# Successive replacements in a minibinder against a DUF2249 protein

The target was a DUF2249 domain-containing protein from Candidatus Thioglobus.

Target sequence: MQEIDVRDFPPCEPLEISLKAAQALQGVERVKIIHKQIPYPLFEMLKTQGFKYTLEEKSANLFHVIISKG

Starting binder sequence: GAELSELLERLGLRMTREDFIELWRAMIREMRERIETAGSEEKRRYKEENMKDQKEEFAEMFEKMERRKRERKQQ

Modelled complex:
Amino acid sequence: MQEIDVRDFPPCEPLEISLKAAQALQGVERVKIIHKQIPYPLFEMLKTQGFKYTLEEKSANLFHVIISKG
Amino acid sequence: GAELSELLERLGLRMTREDFIELWRAMIREMRERIETAGSEEKRRYKEENMKDQKEEFAEMFEKMERRKRERKQQ
Repeated sequence: MQEIDVRDFPPCEPLEISLKAAQALQGVERVKIIHKQIPYPLFEMLKTQGFKYTLEEKSANLFHVIISKG
Repeated sequence: GAELSELLERLGLRMTREDFIELWRAMIREMRERIETAGSEEKRRYKEENMKDQKEEFAEMFEKMERRKRERKQQ
């Protein structure tokens, strides 16, 4: 499973990187994206595009989003 | 590869204004709920700061989409 850390990017780039990674998934692949805040816009866009995701709240500023095609 | 503006534009073109408003409302509702159920003051304050930041990002994305629609109508 690929892991992508987006905690240190400027605003808007974490969303772009996350959406590009999701769109690149094939078959049963999953990707973990590491955020410093809960990416609410990403969740709604993933739902609209038919992706599945899980959120793991590791600490106040550490969140893992695991994305798959469903 | 796809650029962020191109990806968001495709998503925005498939989303009506009403769809975008629904996305905004769902996002705000969930952020408020997580703030209200925060288990500590540290988490509550961090989530409140995150809500402010994410509102600004979403507003910028919405303004960009609306500007592009106006530019197409003027052509």

None of these binders was made or tested, and all structures and binding effects are computed predictions.

## K43R+N50E+E57L

Our calculations indicated that K43R+N50E+E57L, all in the binder's third helix, disfavored complex formation with the target. Neither this candidate nor the starting design could be placed on the target with confidence, so there were no contacts to explain the difference. The starting design remained the best design so far.

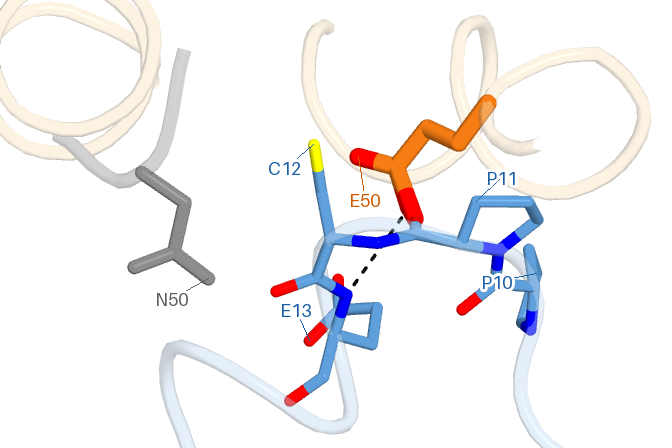
N50E is shown near target P10, P11, C12 and E13, with the old side chain gray, the new one orange and target residues blue, as in all the close-ups. These views use one predicted model apiece and draw its polar contacts as dashes; some don't hold up in repeat predictions, and the text doesn't count them.

## L11Y+M27H+R34Q

After L11Y+M27H+R34Q, the binder was predicted to bind more loosely. Two hydrophobic side chains in the first and second helices became more polar, and the second helix lost a positive charge. The binding mode stayed undefined, and the candidate was dropped.

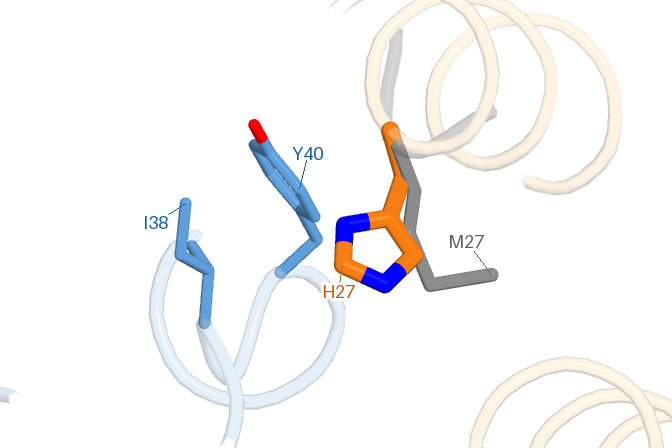
M27H is shown with target I38 and Y40.

## E3S+M31S+N50Q

E3S+M31S+N50Q, with one replacement in each helix, was expected to make a poorer binder than the starting design. Two side chains shrank to serine and an amide grew by one carbon. Without a reliable complex, I could not assign the loss to any of them.

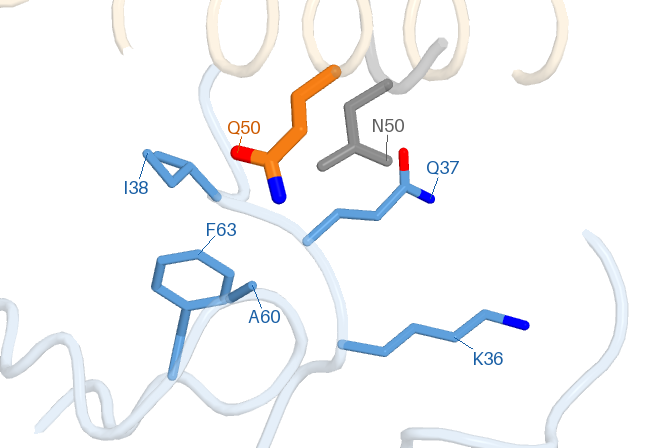
N50Q is shown with target K36, Q37, I38, A60 and F63.

## L4F+M31S+E60A

Introducing L4F+M31S+E60A lowered predicted binding. This candidate added an aromatic ring to the first helix and trimmed side chains on the other two. It shared M31S with the previous one, but both lacked a settled position on the target, so that was only weak evidence against the serine.

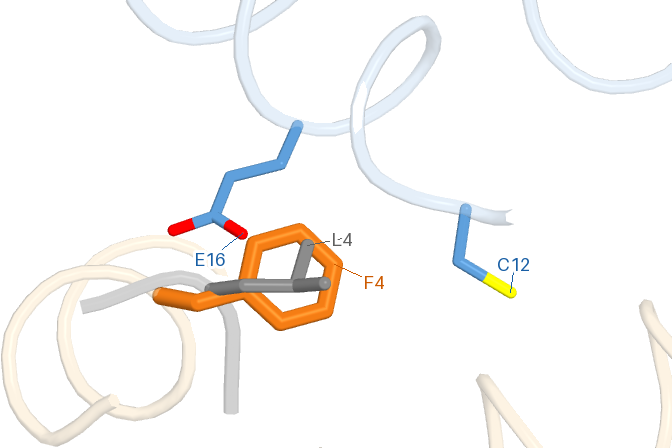
L4F is shown with target C12 and E16.

## E3N+L11N

With E3N+L11N, the computed affinity was neither clearly raised nor lowered. Exchanging an acid and a leucine in the first helix for neutral amides still gave no well-defined complex, and the starting design was retained.

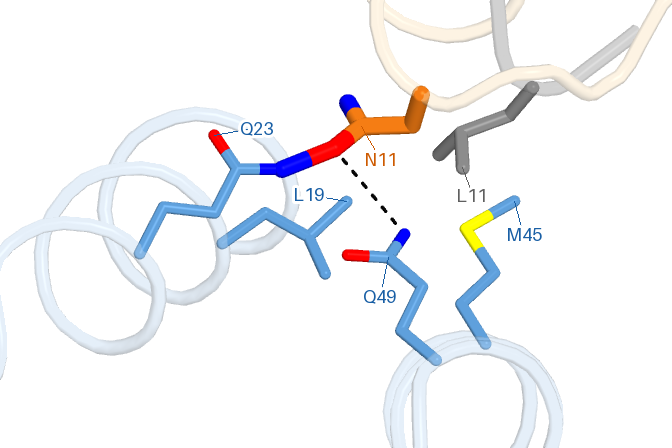
L11N is shown with target L19, Q23, M45 and Q49.

## E30K+F58K+E60T

The calculations indicated that E30K+F58K+E60T disfavored complex formation. The binder became considerably more positive and lost an aromatic ring from its third helix. No trustworthy contacts separated the effect of charge from that of packing, and none of the replacements was kept.

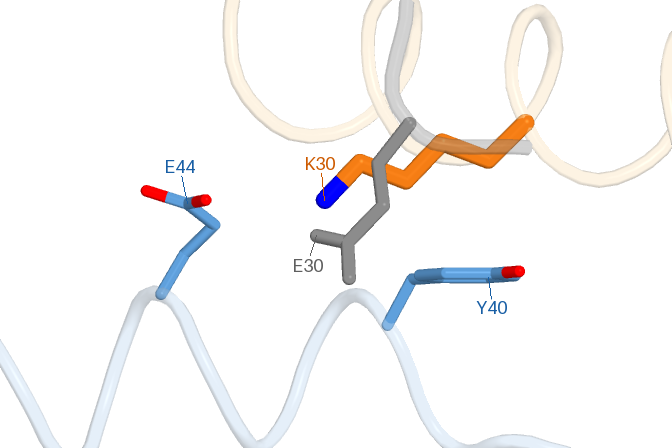
E30K is shown with target Y40 and E44.

## E30D+F58L

After E30D+F58L, the binder was predicted to bind more loosely than the starting design. These gentler replacements preserved the acid at position 30 and the hydrophobic character at 58, while making both side chains smaller. The placement was again too uncertain to give a reason.

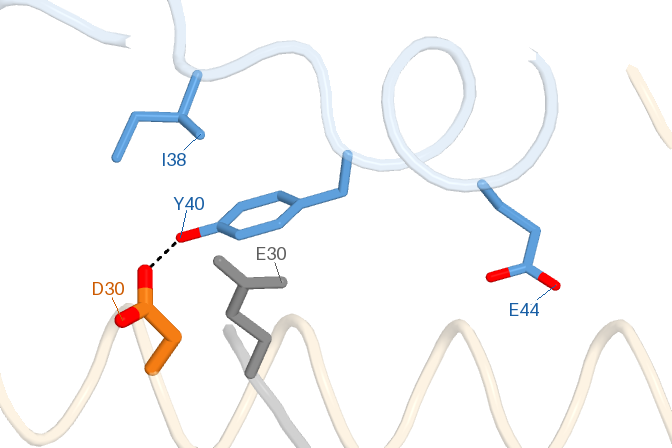
E30D is shown with target I38, Y40 and E44.

## L7M+K47Y

L7M+K47Y gave what was predicted to be a far better binder than the starting design. For the first time, the complex was modelled with confidence. Binder M7, in the first helix, lay against L15 and E16 on a target helix, while binder Y47, in the third, formed a hydrogen bond to E57 on a target strand.

Methionine's flexible chain can adapt to a shallow surface, and tyrosine offers a carboxylate a hydrogen-bond donor on a fairly rigid ring. Either or both may have fixed the orientation. This candidate became the best design so far.

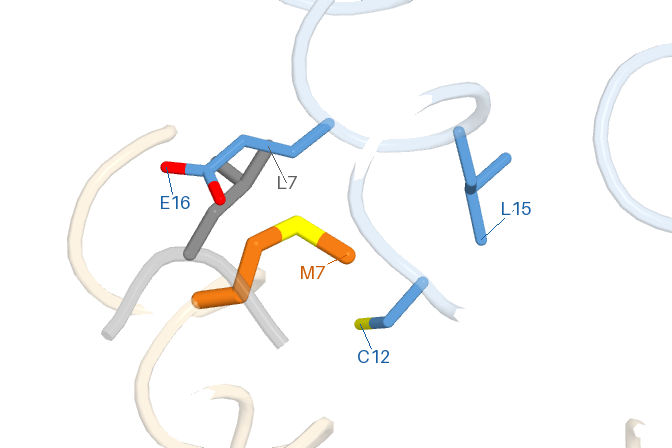
L7M is shown with target C12, L15 and E16.

## L11F+M15F+Q54I

Introducing L11F+M15F+Q54I sharply lowered predicted binding, and the defined complex was lost. Binder L11 had rested on target E16, L19 and K20, with a backbone hydrogen bond to target Q23. Binder M15, in a loop, had only grazed target M45. Binder Q54, in the third helix, had lain against target Q37 and Y40 and hydrogen-bonded to the backbone of I38.

Isoleucine has no polar group for that bond, which made Q54I a plausible cause, although the phenylalanines were not tested separately. The candidate was set aside.

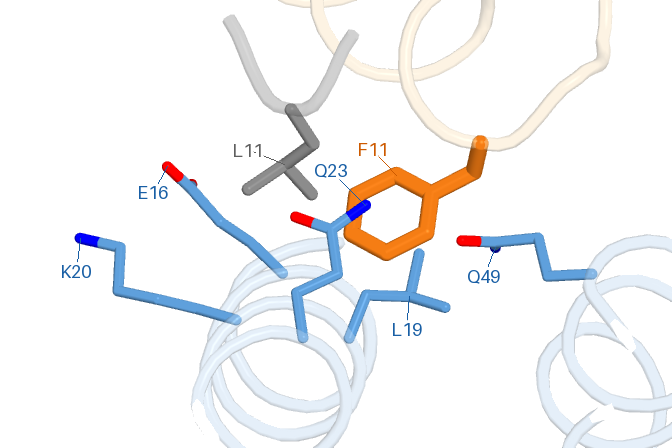
L11F is shown with target E16, L19, K20, Q23 and Q49.

## N50S+Q54I+M61W

With N50S+Q54I+M61W, the computed affinity fell far below that of the best design so far, and no reliable complex remained. Along the third helix, binder N50 had hydrogen-bonded to target Q37, Q54 had engaged the same target loop, and M61 had covered target P11 and C12. Removing two neighboring amides may have released that loop and masked any effect of the tryptophan. Nothing was carried forward.

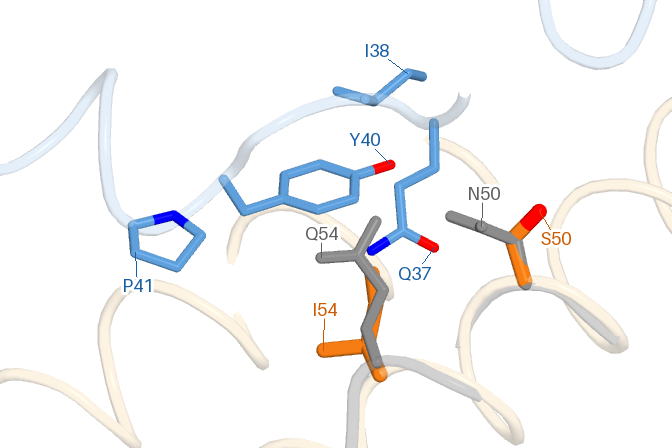
Q54I and N50S are shown with target Q37, I38, Y40 and P41.

## L4F+Y46A+M61W

Our calculations indicated that L4F+Y46A+M61W favored complex formation. Where binder M61 had reached target P11 and C12, W61 spread over C12, L15, E16 and M45 and hydrogen-bonded to E16. An indole suits such a patch, since it offers both a broad nonpolar face and an NH donor. Binder F4 packed against target E16, whereas L4 had merely brushed C12 and L15. Y46A gave up the tyrosine's contacts with target A60 and F63.

The binder also shifted. Its N50 gained packing on target Q37 and a hydrogen bond to the I38 backbone, and its M7 exchanged target L15 for K20. Binder L8 left target M45, and binder R10 lost its salt bridge to target E16. The tryptophan was an attractive explanation for the gain, but it was not isolated. All three replacements entered the best design so far.

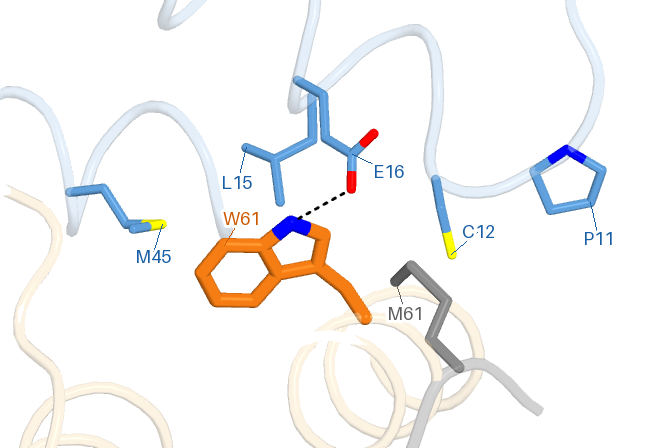
M61W is shown with target P11, C12, L15, E16 and M45.

## K64L+K69R

After K64L+K69R, the binder was expected to bind more loosely. Binder K64, late in the third helix, had formed a salt bridge with target E16, while L64 made no lasting contact. Position 69 made none as either lysine or arginine, so the lost charge pair was the likelier cause.

The binder moved as well. Its R10 regained target E16 and its M7 traded target K20 for C12 and L15, while binder F4 and L11 lost their packing on target E16 and Q23, respectively. Both lysines were retained.

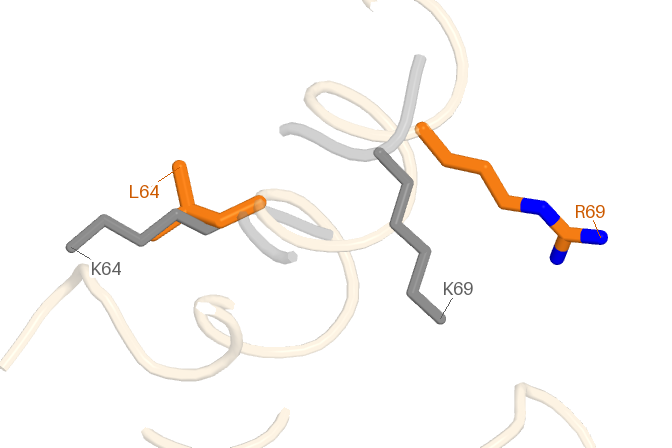
K64L and K69R are shown, with no target residue close enough to draw.

## E9Q+L11F+E60A

E9Q+L11F+E60A was predicted to produce a much stronger binder than the best design so far. Binder L11 had contacted target L19, K20 and Q23, whereas F11 packed on target M45, a favorable partner for an aromatic ring. Position 9 had no persistent contact before or after, and A60 only skimmed target C12, on which E60 had packed. Binder F4, M7 and L13 lost their contacts with target E16, K20 and Q49, respectively.

Contacts alone did not explain so large a gain. Removing two acids may have eased repulsion from a target face carrying several glutamates. L11F and E60A had each appeared in poorer candidates, so their effects either depended on context or had been outweighed. All three replacements were carried forward.

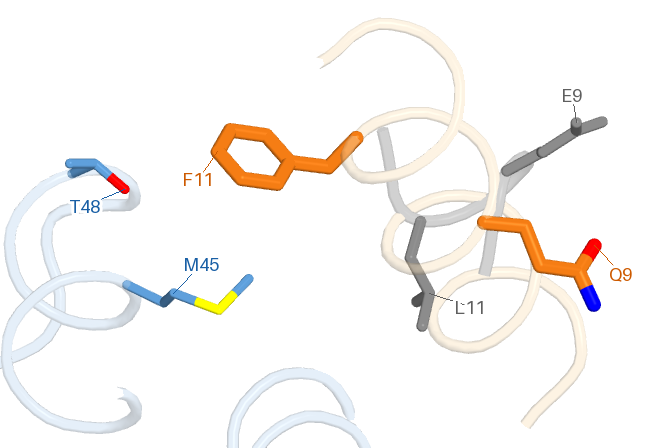
L11F and E9Q are shown with target M45 and T48.

## R34K+K43D+M65L

Introducing R34K+K43D+M65L greatly reduced predicted binding and left no dependable complex. Binder R34, in the second helix, had packed on target I38 and Y40, hydrogen-bonded to Y40 and formed a salt bridge with target E57. Lysine keeps the charge but lacks the flat guanidinium group that can serve several partners at once.

Binder K43 and M65 had been only marginally in contact with target E57 and E16, respectively, though K43D may also have brought an acid too near E57. The candidate was discarded.

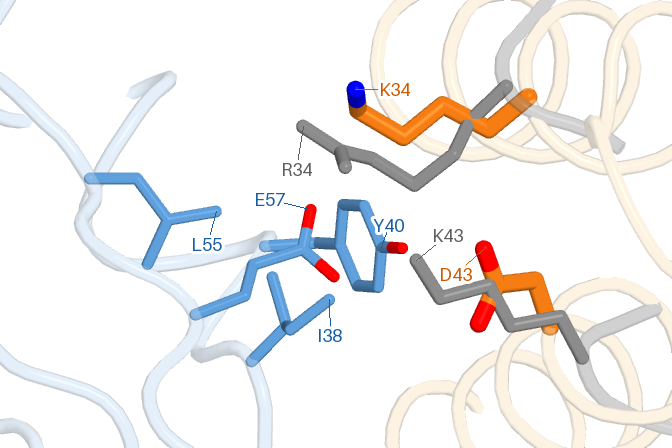
R34K and K43D are shown with target I38, Y40, L55 and E57.

## M31S+N50S+F58M

With M31S+N50S+F58M, the modelled affinity dropped steeply, and the binder's placement became uncertain. Binder M31 had packed on target Y40, and binder F58 on the adjacent P41. Binder N50 had lain against target Q37 and I38 and bonded to the I38 backbone. The serines were probably too short to preserve those interactions, and methionine lacks a ring to stack on proline. Their shares of the loss were unresolved, and none was kept.

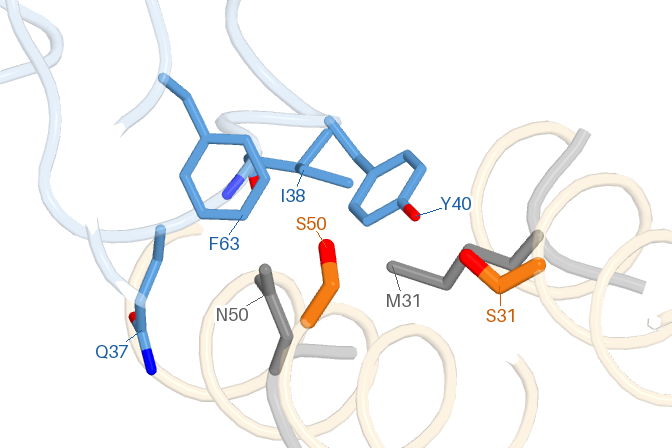
N50S and M31S are shown with target Q37, I38, Y40 and F63.

## N50S+Q54I

The calculations indicated that N50S+Q54I strongly disfavored complex formation. Binder Q54 had hydrogen-bonded to target Q37 and packed along I38, P39, Y40 and P41, next to binder N50 and its bond to the I38 backbone. Changing just these two amides was enough to lose the defined complex, which supported my earlier suspicion that they held this target loop. Both amides stayed.

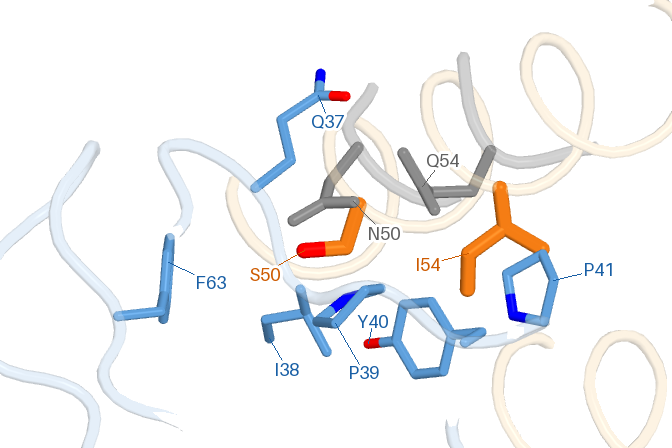
Q54I and N50S are shown with target Q37, I38, P39, Y40, P41 and F63.

## Q54H+F58I

After Q54H+F58I, the binder was expected to bind far more loosely, with no reliable placement. Both original residues had packed on target P41, and binder Q54 had also bonded to target Q37. Histidine can form hydrogen bonds, but its ring may not have matched glutamine's reach and flexibility, while branched isoleucine is a poor mimic of phenylalanine's flat face. Either could have been responsible, and neither was kept.

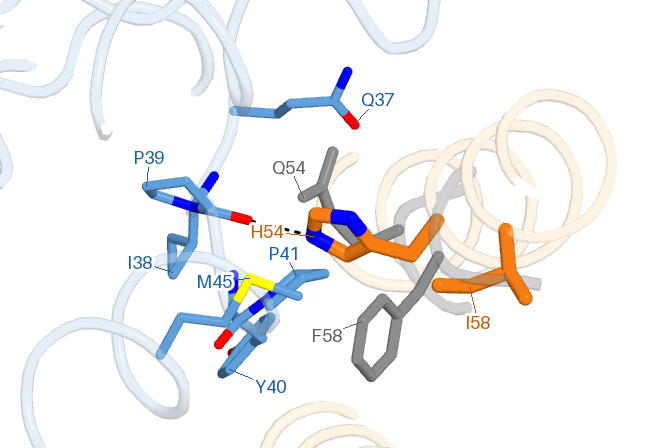
Q54H and F58I are shown with target Q37, I38, P39, Y40, P41 and M45.

## F4N+M7T+Q54W

F4N+M7T+Q54W was predicted to make a far poorer binder than the best design so far, although a shifted complex persisted. Binder W54 packed on target Q37, P39, Y40 and P41 and bonded to the I38 backbone in place of the glutamine's bond to Q37. Binder F4 had only brushed target Q23, and M7, N4 and T7 had no stable contacts.

Binder N50 and E57 gained hydrogen bonds to target Q37, and binder L23 reached target P41. However, binder R34 lost its bond to target Y40, and N50 lost both its packing on Q37 and its bond to the I38 backbone. The bulky indole may have displaced this network, though the polar replacements could also have weakened the first helix. The candidate was not kept.

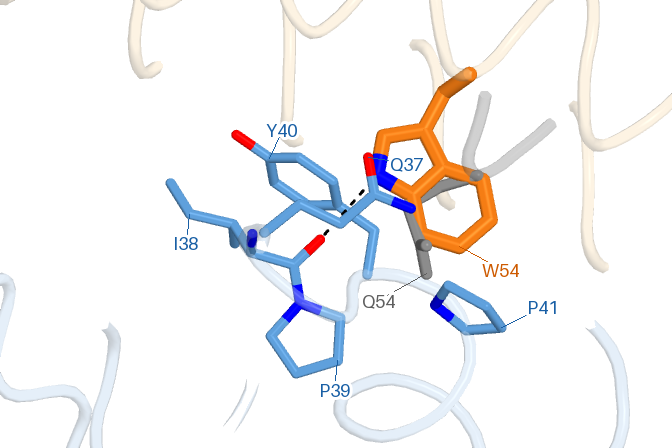
Q54W is shown with target Q37, I38, P39, Y40 and P41.

## The final design and what the target favored

The best design overall came from the E9Q+L11F+E60A candidate and carried L4F+L7M+E9Q+L11F+Y46A+K47Y+E60A+M61W. It had a confidently modelled interface and was predicted to bind far better than the starting design.

Final binder sequence: GAEFSEMLQRFGLRMTREDFIELWRAMIREMRERIETAGSEEKRRAYEENMKDQKEEFAAWFEKMERRKRERKQQ

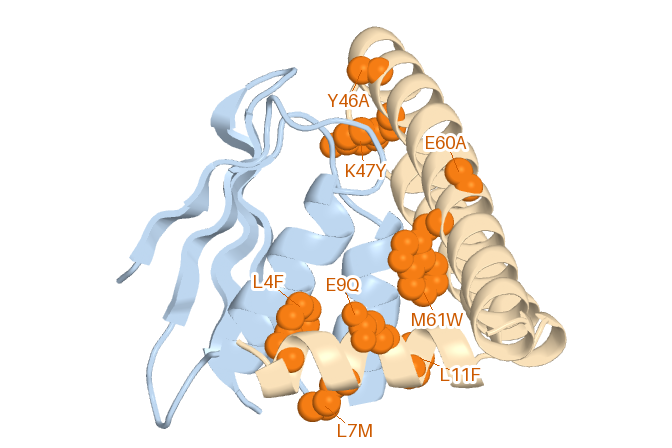
The final complex is shown with the target pale blue, the binder pale orange and the side chains that differ from the start as orange spheres.

The predictions favored a close fit around target Q37 through P41. Binder N50 and Q54 supplied amides that both packed and hydrogen-bonded there, with D53 also bonding to target Q37. Binder M27, M31 and M51 provided flexible nonpolar cover for target Y40, and binder F58 set a ring against target P41. Binder R34 and Y47 each combined packing on target I38 with a polar interaction with target E57.

On the neighboring helices, the models favored aromatics, with binder W61 across target L15, E16 and M45 and binder F11 on M45. They also favored a positive charge at binder 64 to pair with target E16. Binder E30 formed a salt bridge with target K47, despite lying near the like charge of target E44.

Since replacements always came in groups, these preferences remained inferences. The predictions argued against shortening binder N50 or M31, putting a branched or ring side chain at 54, removing the ring at 58, or giving up R34 or K64. Extra acids near the target's glutamates also looked best avoided.